Target, a tetratricopeptide repeat protein from Nostoc sp. (possibly a single domain of it): MKQKPDDVVAYVRLAKLLSDQNKTEAALALFQQALKIEPSVQIYTDLGMWLLDIQKPEEAIAAFQEALRLNPGHQNAAQAFNKLQHNSHDR

Starting nanobody: QVQLVESGGGSVQAGGSLRLSCAASGNLGKFYIMGWFRQGPGKEREGVASIIIVVIRTYYTDSVKGRFTISQDNAKNTIYLQMNSLKPEDTAMYFCAGRRNFVRTPGYEFTPSYWGRGTQVTVSS

The predicted pose of the binder on its target:
């Protein structure tokens, strides 16, 4: 039986609440559960934005790359990715 | 300090399956990428499969695609390699490996910072 899309949204909402409580590892686990249910552009973008919020820009690059792999024209992911490439070194 | 401990190796006939486990003694979430390397008799060590922990993105060398599956269980600080349809050419010492630092161009090969001691896989005809 497939889980509903509402379950995925709830996982992301709960992840952000846990992050506000400094429970970063639990928050990541919920993002990963959401990805297992629906590996979508929106979930990868939300994960990338959250990783930026917790000051993990290199991991955020990985998330935005996955979002862009699924939809190369996604504006939010492309903007975030481009900003990170300008701020990071040519490594 | 992190230690990587492999298990699940052994002997199996061609066509069989094995599941390797690699338990990290520390926090698995501290790794950016983890993976499996192998070294056959008289050969150089080569990358087999890798996974970017945060995004669950997997990579495989061509010779194992469709037969091997890498996965992770962060609650157990463990990664796995499910090996199906094994061939005698898969005979090798298999090493778990990990890297904490970012990798700009990730793939089934990467430069590890941590290595396990290895587990032997032997596939007979």
């Amino acid at each position: 039986m497939k889980q509903k899309p509402d379950d995925v949204v709830a996982y992301v909402r709960l992840a952000k609440l846990l992050s506000d409580q400094n429970k970063t590892e639990a928050a990541l686990a919920l993002f990963q559960q959401a990805l297992k249910i629906e590996p979508s552009v929106q979930i990868y973008t939300d994960l990338g934005m959250w990783l930026l919020d917790i000051q993990k820009p290199e991991e955020a690059i990985a998330a935005f790359q996955e979002a862009l792999r699924l939809n190369p024209g996604h504006q939010n992911a492309a903007q975030a990715f481009n900003k990170l490439q300008h701020n990071s070194h040519d490594r | 300090q992190v230690q990587l401990v492999e298990s699940g190796g052994g002997s199996v006939q061609a066509g069989g399956s094995l599941r390797l486990s690699c338990a990290a003694s520390g926090n698995l979430g501290k790794f950016y990428i983890m993976g499996w390397f192998r070294q056959g008799p008289g050969k150089e060590r080569e990358g087999v499969a890798s996974i970017i922990i945060v995004v669950i993105r997997t990579y495989y060398t061509d010779s194992v695609k469709g037969r091997f599956t890498i996965s992770q269980d962060n609650a157990k600080n463990t990664i796995y390699l499910q090996m199906n349809s094994l061939k005698p050419e898969d005979t090798a010492m298999y090493f778990c490996a990990g890297r904490r630092n970012f990798v700009r161009t990730p793939g089934y090969e990467f430069t590890p910072s941590y290595w396990g001691r290895g587990t032997q896989v032997t596939v007979s005809s």

The site was a mostly helical surface where the target's L51, A62 and A63 lay among polar and charged residues, including Q32, K36, E58, E59, E66 and R69. The nanobody met it mainly through CDR2 residues 53 to 57, along with CDR3 F102 and framework N74. Numbering runs sequentially along each chain, without an antibody scheme. All structures and binding effects were computed, not measured.

Every mutation was in the nanobody, and each variant was compared with the template, the best design up to that point.

## Variant 1: V54R

V54R greatly reduced predicted binding. In CDR2, V54 had rested against the target's L51 and E59, its backbone hydrogen-bonded to Q32. The arginine variant could not be placed reliably on the target. A long, charged side chain probably suited this partly hydrophobic spot poorly, despite the nearby glutamate.

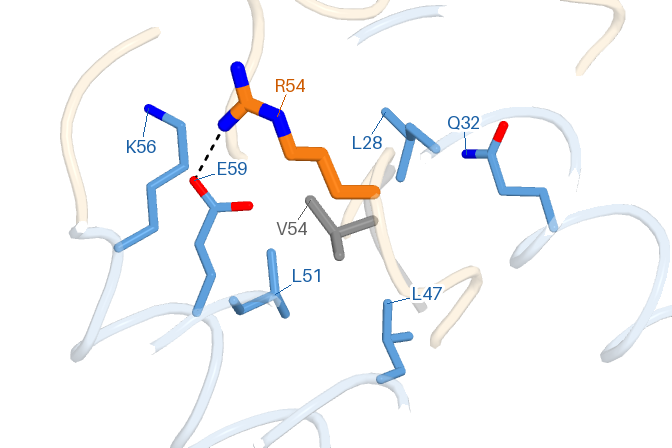
V54R near target L28, Q32, L51 and E59, with the old side chain gray, the new one orange and target residues blue. Throughout, dashed lines are the polar contacts of just the one model drawn; the text follows the consensus of the predictions, so the two can differ.

## Variant 2: Y32H+V54I

Y32H+V54I left predicted binding essentially unchanged. I54 kept valine's contacts and also reached the target's L28. In CDR1, Y32 had only brushed target E58, E59 and A62, and histidine brushed A62 alone. Isoleucine, β-branched like valine, appeared tolerable, although opposing effects could have cancelled. The template stayed.

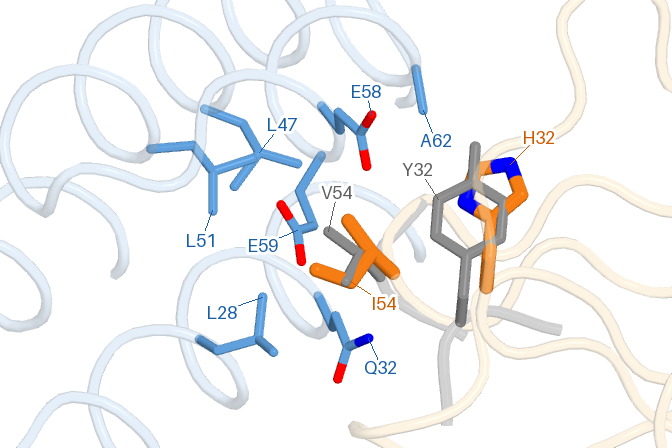
Y32H+V54I with target L28, L51, E58, E59 and A62.

## Variant 3: V54H+V55W

With V54H+V55W, the nanobody was much less likely to bind, by the model, and no dependable complex emerged. V55 had lain against the target's A62, A63 and E66. Alanines let a partner approach a helix closely, so rings replacing both valines may have been too bulky, though neither could be blamed individually.

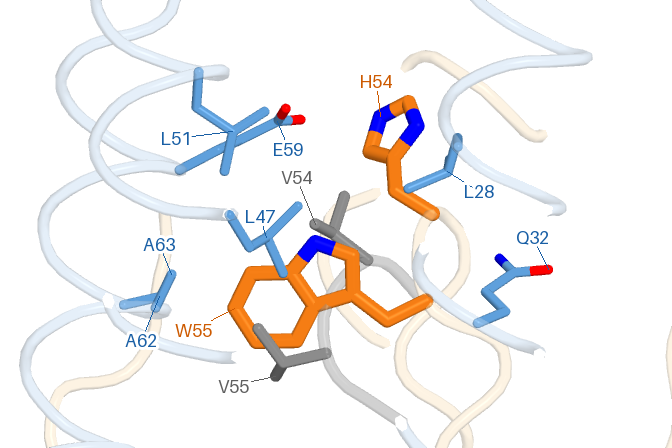
V54H+V55W with target L51, E59, A62 and A63.

## Variant 4: R57H

R57H weakened the modelled interaction. In CDR2, R57 had formed a salt bridge with the target's E66 while lying near the like-charged R69. Histidine touched and hydrogen-bonded to both, and nanobody R104 gained contact with target H89. These additions apparently did not make up for losing arginine's charge or reach.

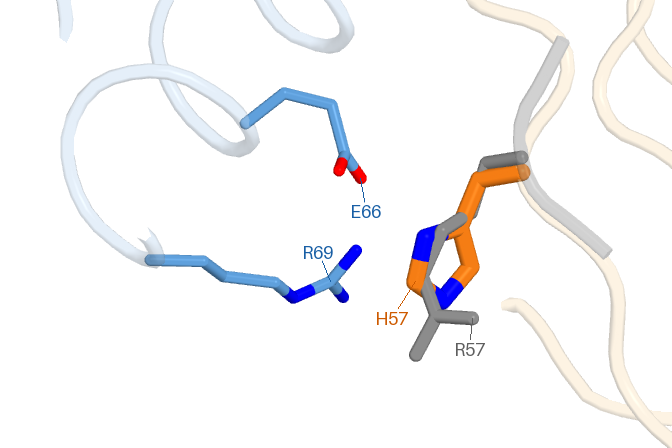
R57H beside target E66 and R69.

## Variant 5: I56H

I56H gave a poorer predicted binder. The CDR2 isoleucine had leaned on the target's Q32 and K36, whereas histidine met only Q32. Both target side chains have nonpolar stems, which an aliphatic group may cover better than a polar ring.

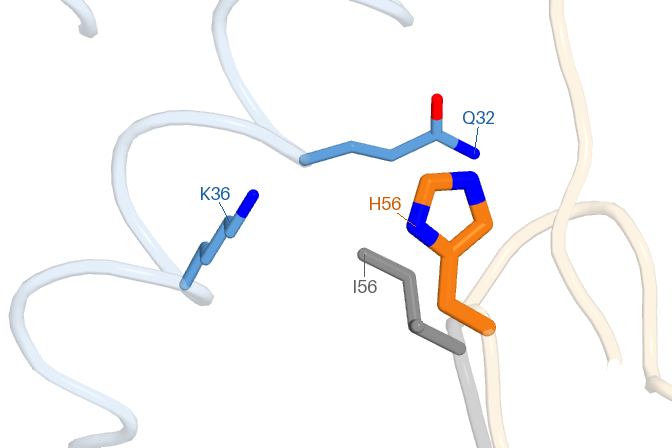
I56H beside target Q32 and K36.

## Variant 6: G29T

G29T improved predicted binding and became the template. The CDR1 glycine had made no lasting contact, but threonine settled against the target's L28. Its methyl group plausibly added hydrophobic contact, and replacing glycine may also have steadied the loop.

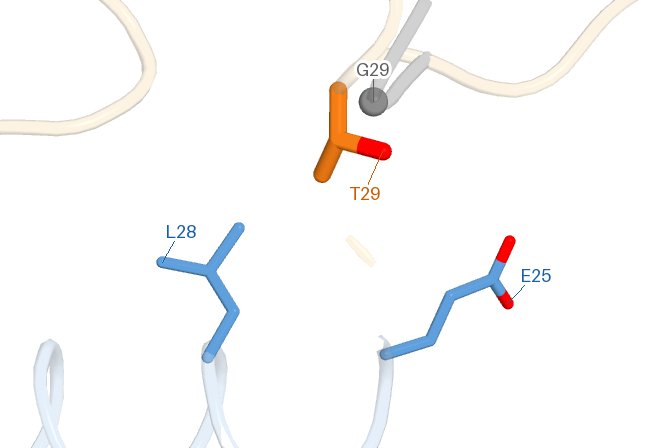
G29T near target E25 and L28.

## Variant 7: Y32H+R57Q

Y32H+R57Q reduced predicted binding. In this template Y32 sat against the target's A62, whereas histidine merely grazed A62 and E59. Q57 still touched target E66 and hydrogen-bonded to R69, but a neutral amide could not keep the salt bridge. That loss resembled the one with R57H, although Y32H may have contributed.

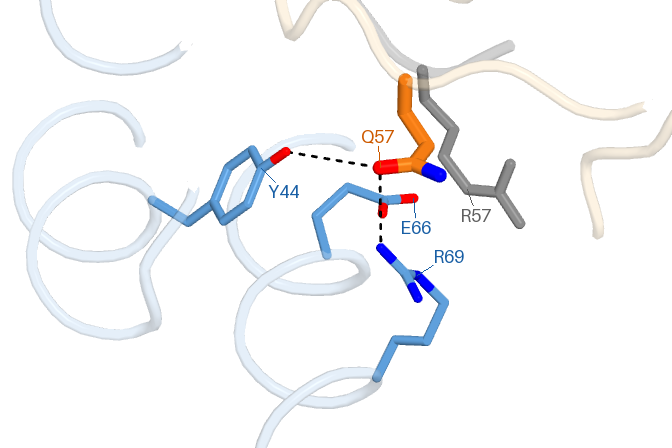
R57Q with target Y44, E66 and R69.

## Variant 8: V54M+F102L

After V54M+F102L, the modelled interaction was weaker. M54 kept its links to target Q32 and E59 but exchanged L51 for L28 and K56. Nearby, nanobody V55 left E66 and met L47, while I56 reached L35, suggesting that CDR2 had shifted. In CDR3, F102 had covered the target's E58 and I61, and the smaller leucine retained only E58. Either loss of hydrophobic contact could have mattered.

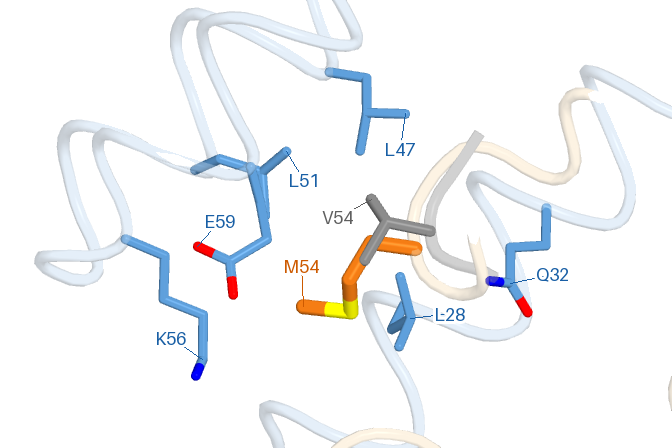
V54M with target L28, L51, K56 and E59.

## Variant 9: I56Y+R57H

I56Y+R57H made a far poorer predicted binder, with no trustworthy placement on the target. The template's I56 had touched target Q32, and its R57 had paired with E66. R57H alone had done less harm on the earlier template, so the bulky tyrosine probably added to the damage.

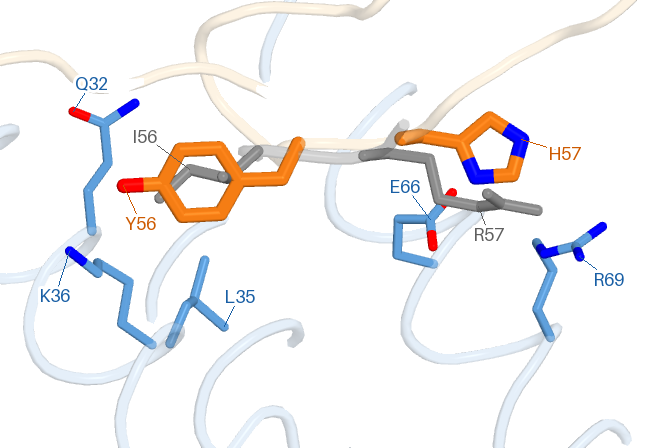
I56Y+R57H with target Q32, L35, K36, E66 and R69.

## Variant 10: I56G

I56G sharply reduced predicted binding. Without a side chain, position 56 lost its hold on the target's Q32, and a new contact between nanobody N27 and target E25 did not compensate. Glycine may also have loosened the loop that carried most of the interface.

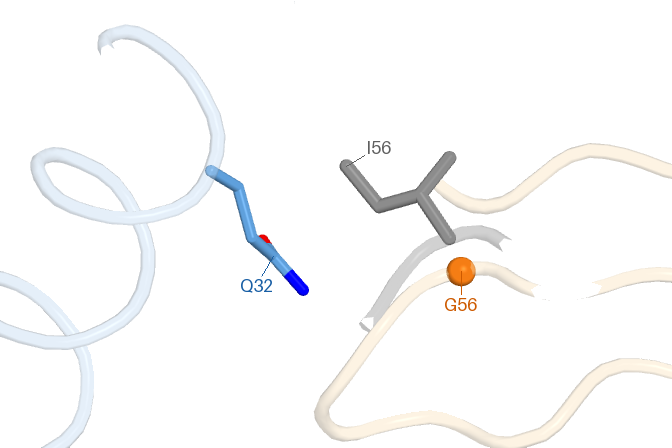
I56G beside target Q32.

## Variant 11: I53N+V55L

I53N+V55L was about as likely to bind as the template, by the model, and was not carried forward. N53 preserved the hydrogen bond to target Q32, which came from the backbone and so did not require isoleucine. L55 stayed against target Y44, A62 and A63, gaining a backbone hydrogen bond to Y44 but leaving E66. Nanobody V54 lost its Q32 hydrogen bond and E59 contact. Gains and losses seemingly balanced.

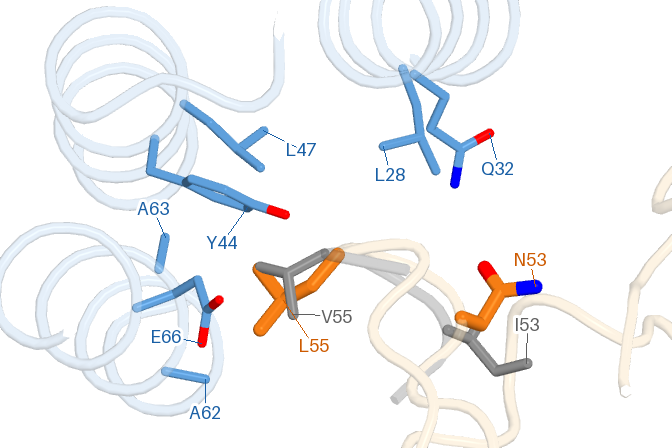
I53N+V55L with target Q32, Y44, A62, A63 and E66.

## Variant 12: F102R+P106E

F102R+P106E strengthened the modelled interaction, and both CDR3 mutations entered the template. R102 still lay along the target's E58 and I61, as phenylalanine had, and added a salt bridge to D90. P106 had made no persistent contact, whereas glutamate paired with target R69, despite the like-charged E66 nearby. Better charge matching was a plausible cause, but neither mutation was tested alone.

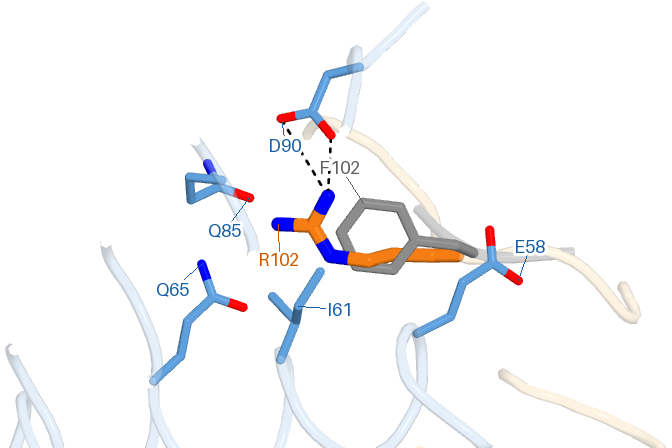
F102R with target E58, I61 and D90.

## Variant 13: R57F+R102Y

For R57F+R102Y, predicted binding was greatly reduced, and the model found no convincing complex. The arginines had formed salt bridges with the target's E66 and D90, respectively, which neutral rings could not reproduce. Removing both charges opposite an acidic surface was probably costly, though their shares remained unknown.

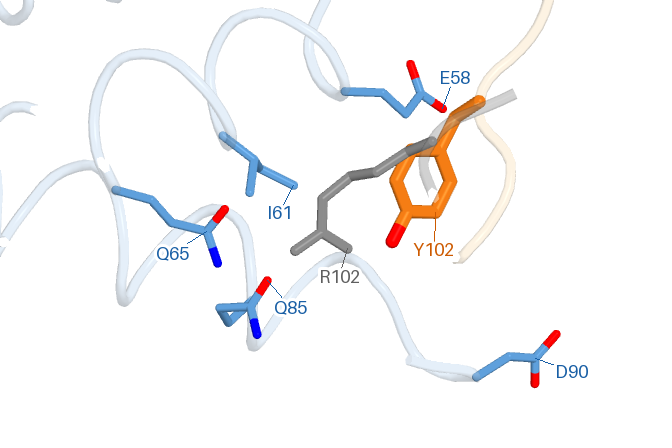
R102Y with target E58, I61 and D90.

## Variant 14: V54L+Y59F

V54L+Y59F was less likely to bind, by the model. Like methionine earlier, L54 lost the target's L51 and reached K56, while keeping L28, Q32 and E59. Nanobody V55 traded A62 and E66 for L47, and I52 took up contact with A62. Also in CDR2, Y59F removed a faint contact with target R69. The recurring shift suggested that β-branching at position 54 helped seat the loop, although Y59F could not be excluded as the cause.

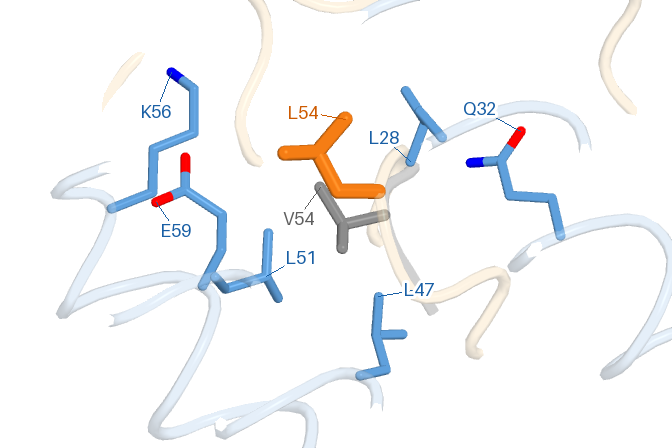
V54L with target L28, L51, K56 and E59.

## Variant 15: R57Q

R57Q on its own made the modelled interaction much weaker. Glutamine remained against the target's E66 but lost the salt bridge. This isolated one half of variant 7, on a later template, and suggested that simply touching E66 was no substitute for a long, positive side chain.

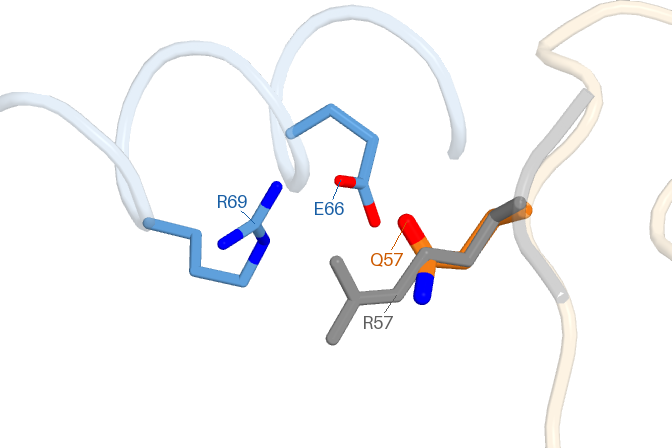
R57Q beside target E66 and R69.

## Variant 16: I56L+V103P

I56L+V103P produced a better predicted binder and was adopted as the template. I56 had been touching only the target's Q32, whereas leucine spanned Q32 and K36. CDR3 position 103 made no stable contact before or after, so any effect of proline was presumably on loop shape. The credit could not be divided. Nanobody R57 also lost its salt bridge to E66, so that bridge alone could not explain arginine's value.

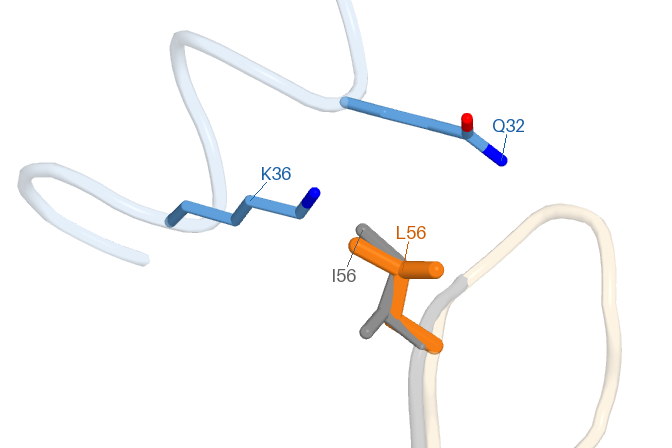
I56L beside target Q32 and K36.

## Variant 17: Y32H+R102W

Y32H+R102W reduced predicted binding by a large margin. Y32 now lay against the target's E58, E59 and A62, and histidine lost that contact entirely. W102 touched those same residues, but gave up arginine's contact with I61 and its backbone hydrogen bond to E58. Nanobody V54 lost target L47, while R57 regained its E66 salt bridge. Either mutation could have driven the decline, and Y32 may have mattered more here than in variant 2.

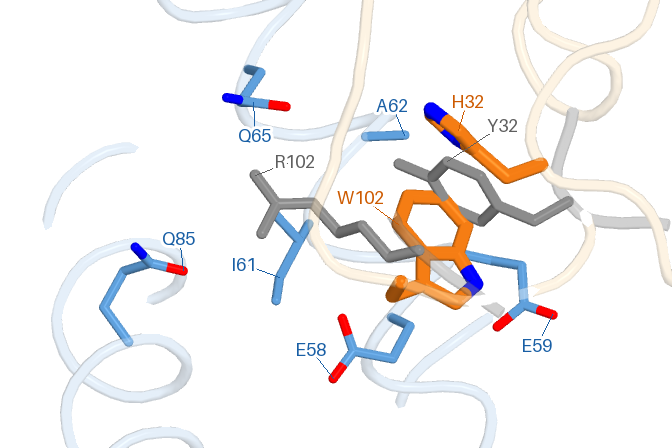
Y32H+R102W with target E58, E59, I61 and A62.

## The final design

The best design was variant 16, carrying G29T+I56L+F102R+V103P+P106E. It was a far better predicted binder than the start, with a confidently modelled interface.

Final sequence: QVQLVESGGGSVQAGGSLRLSCAASGNLTKFYIMGWFRQGPGKEREGVASIIIVVLRTYYTDSVKGRFTISQDNAKNTIYLQMNSLKPEDTAMYFCAGRRNRPRTEGYEFTPSYWGRGTQVTVSS

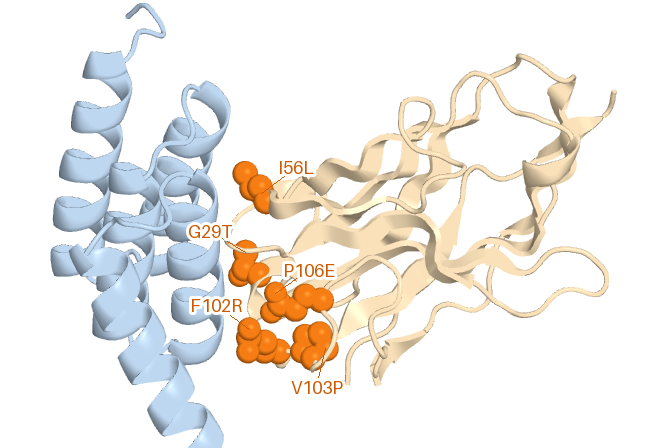
The final complex, with the target pale blue, the nanobody pale orange and side chains differing from the start as orange spheres.

## What the predictions favored

CDR2 carried the interface, with the backbone at positions 53 and 54 hydrogen-bonded to the target's Q32. The predictions favored valine at 54, against target L28, L47, L51 and E59, with isoleucine apparently tolerated. Position 55 suited a modest aliphatic side chain over A62 and A63, and position 56 leucine or isoleucine along Q32 and K36. At 57, facing E66, arginine outperformed every replacement tried.

Around this core, the model favored threonine at 29 against the target's L28, and the best design kept Y32 over E58, E59 and A62. Arginine at 102, along E58 and I61, was favored in combination with E106, although neither of their salt bridges persisted in the final model.

The changes to avoid, by prediction, were arginine at 54, histidine or glycine at 56, and loss of arginine at 57. Evidence from paired mutations also argued, less firmly, against leucine or methionine at 54, rings at 54 to 56, and exchanging R102 for an aromatic residue.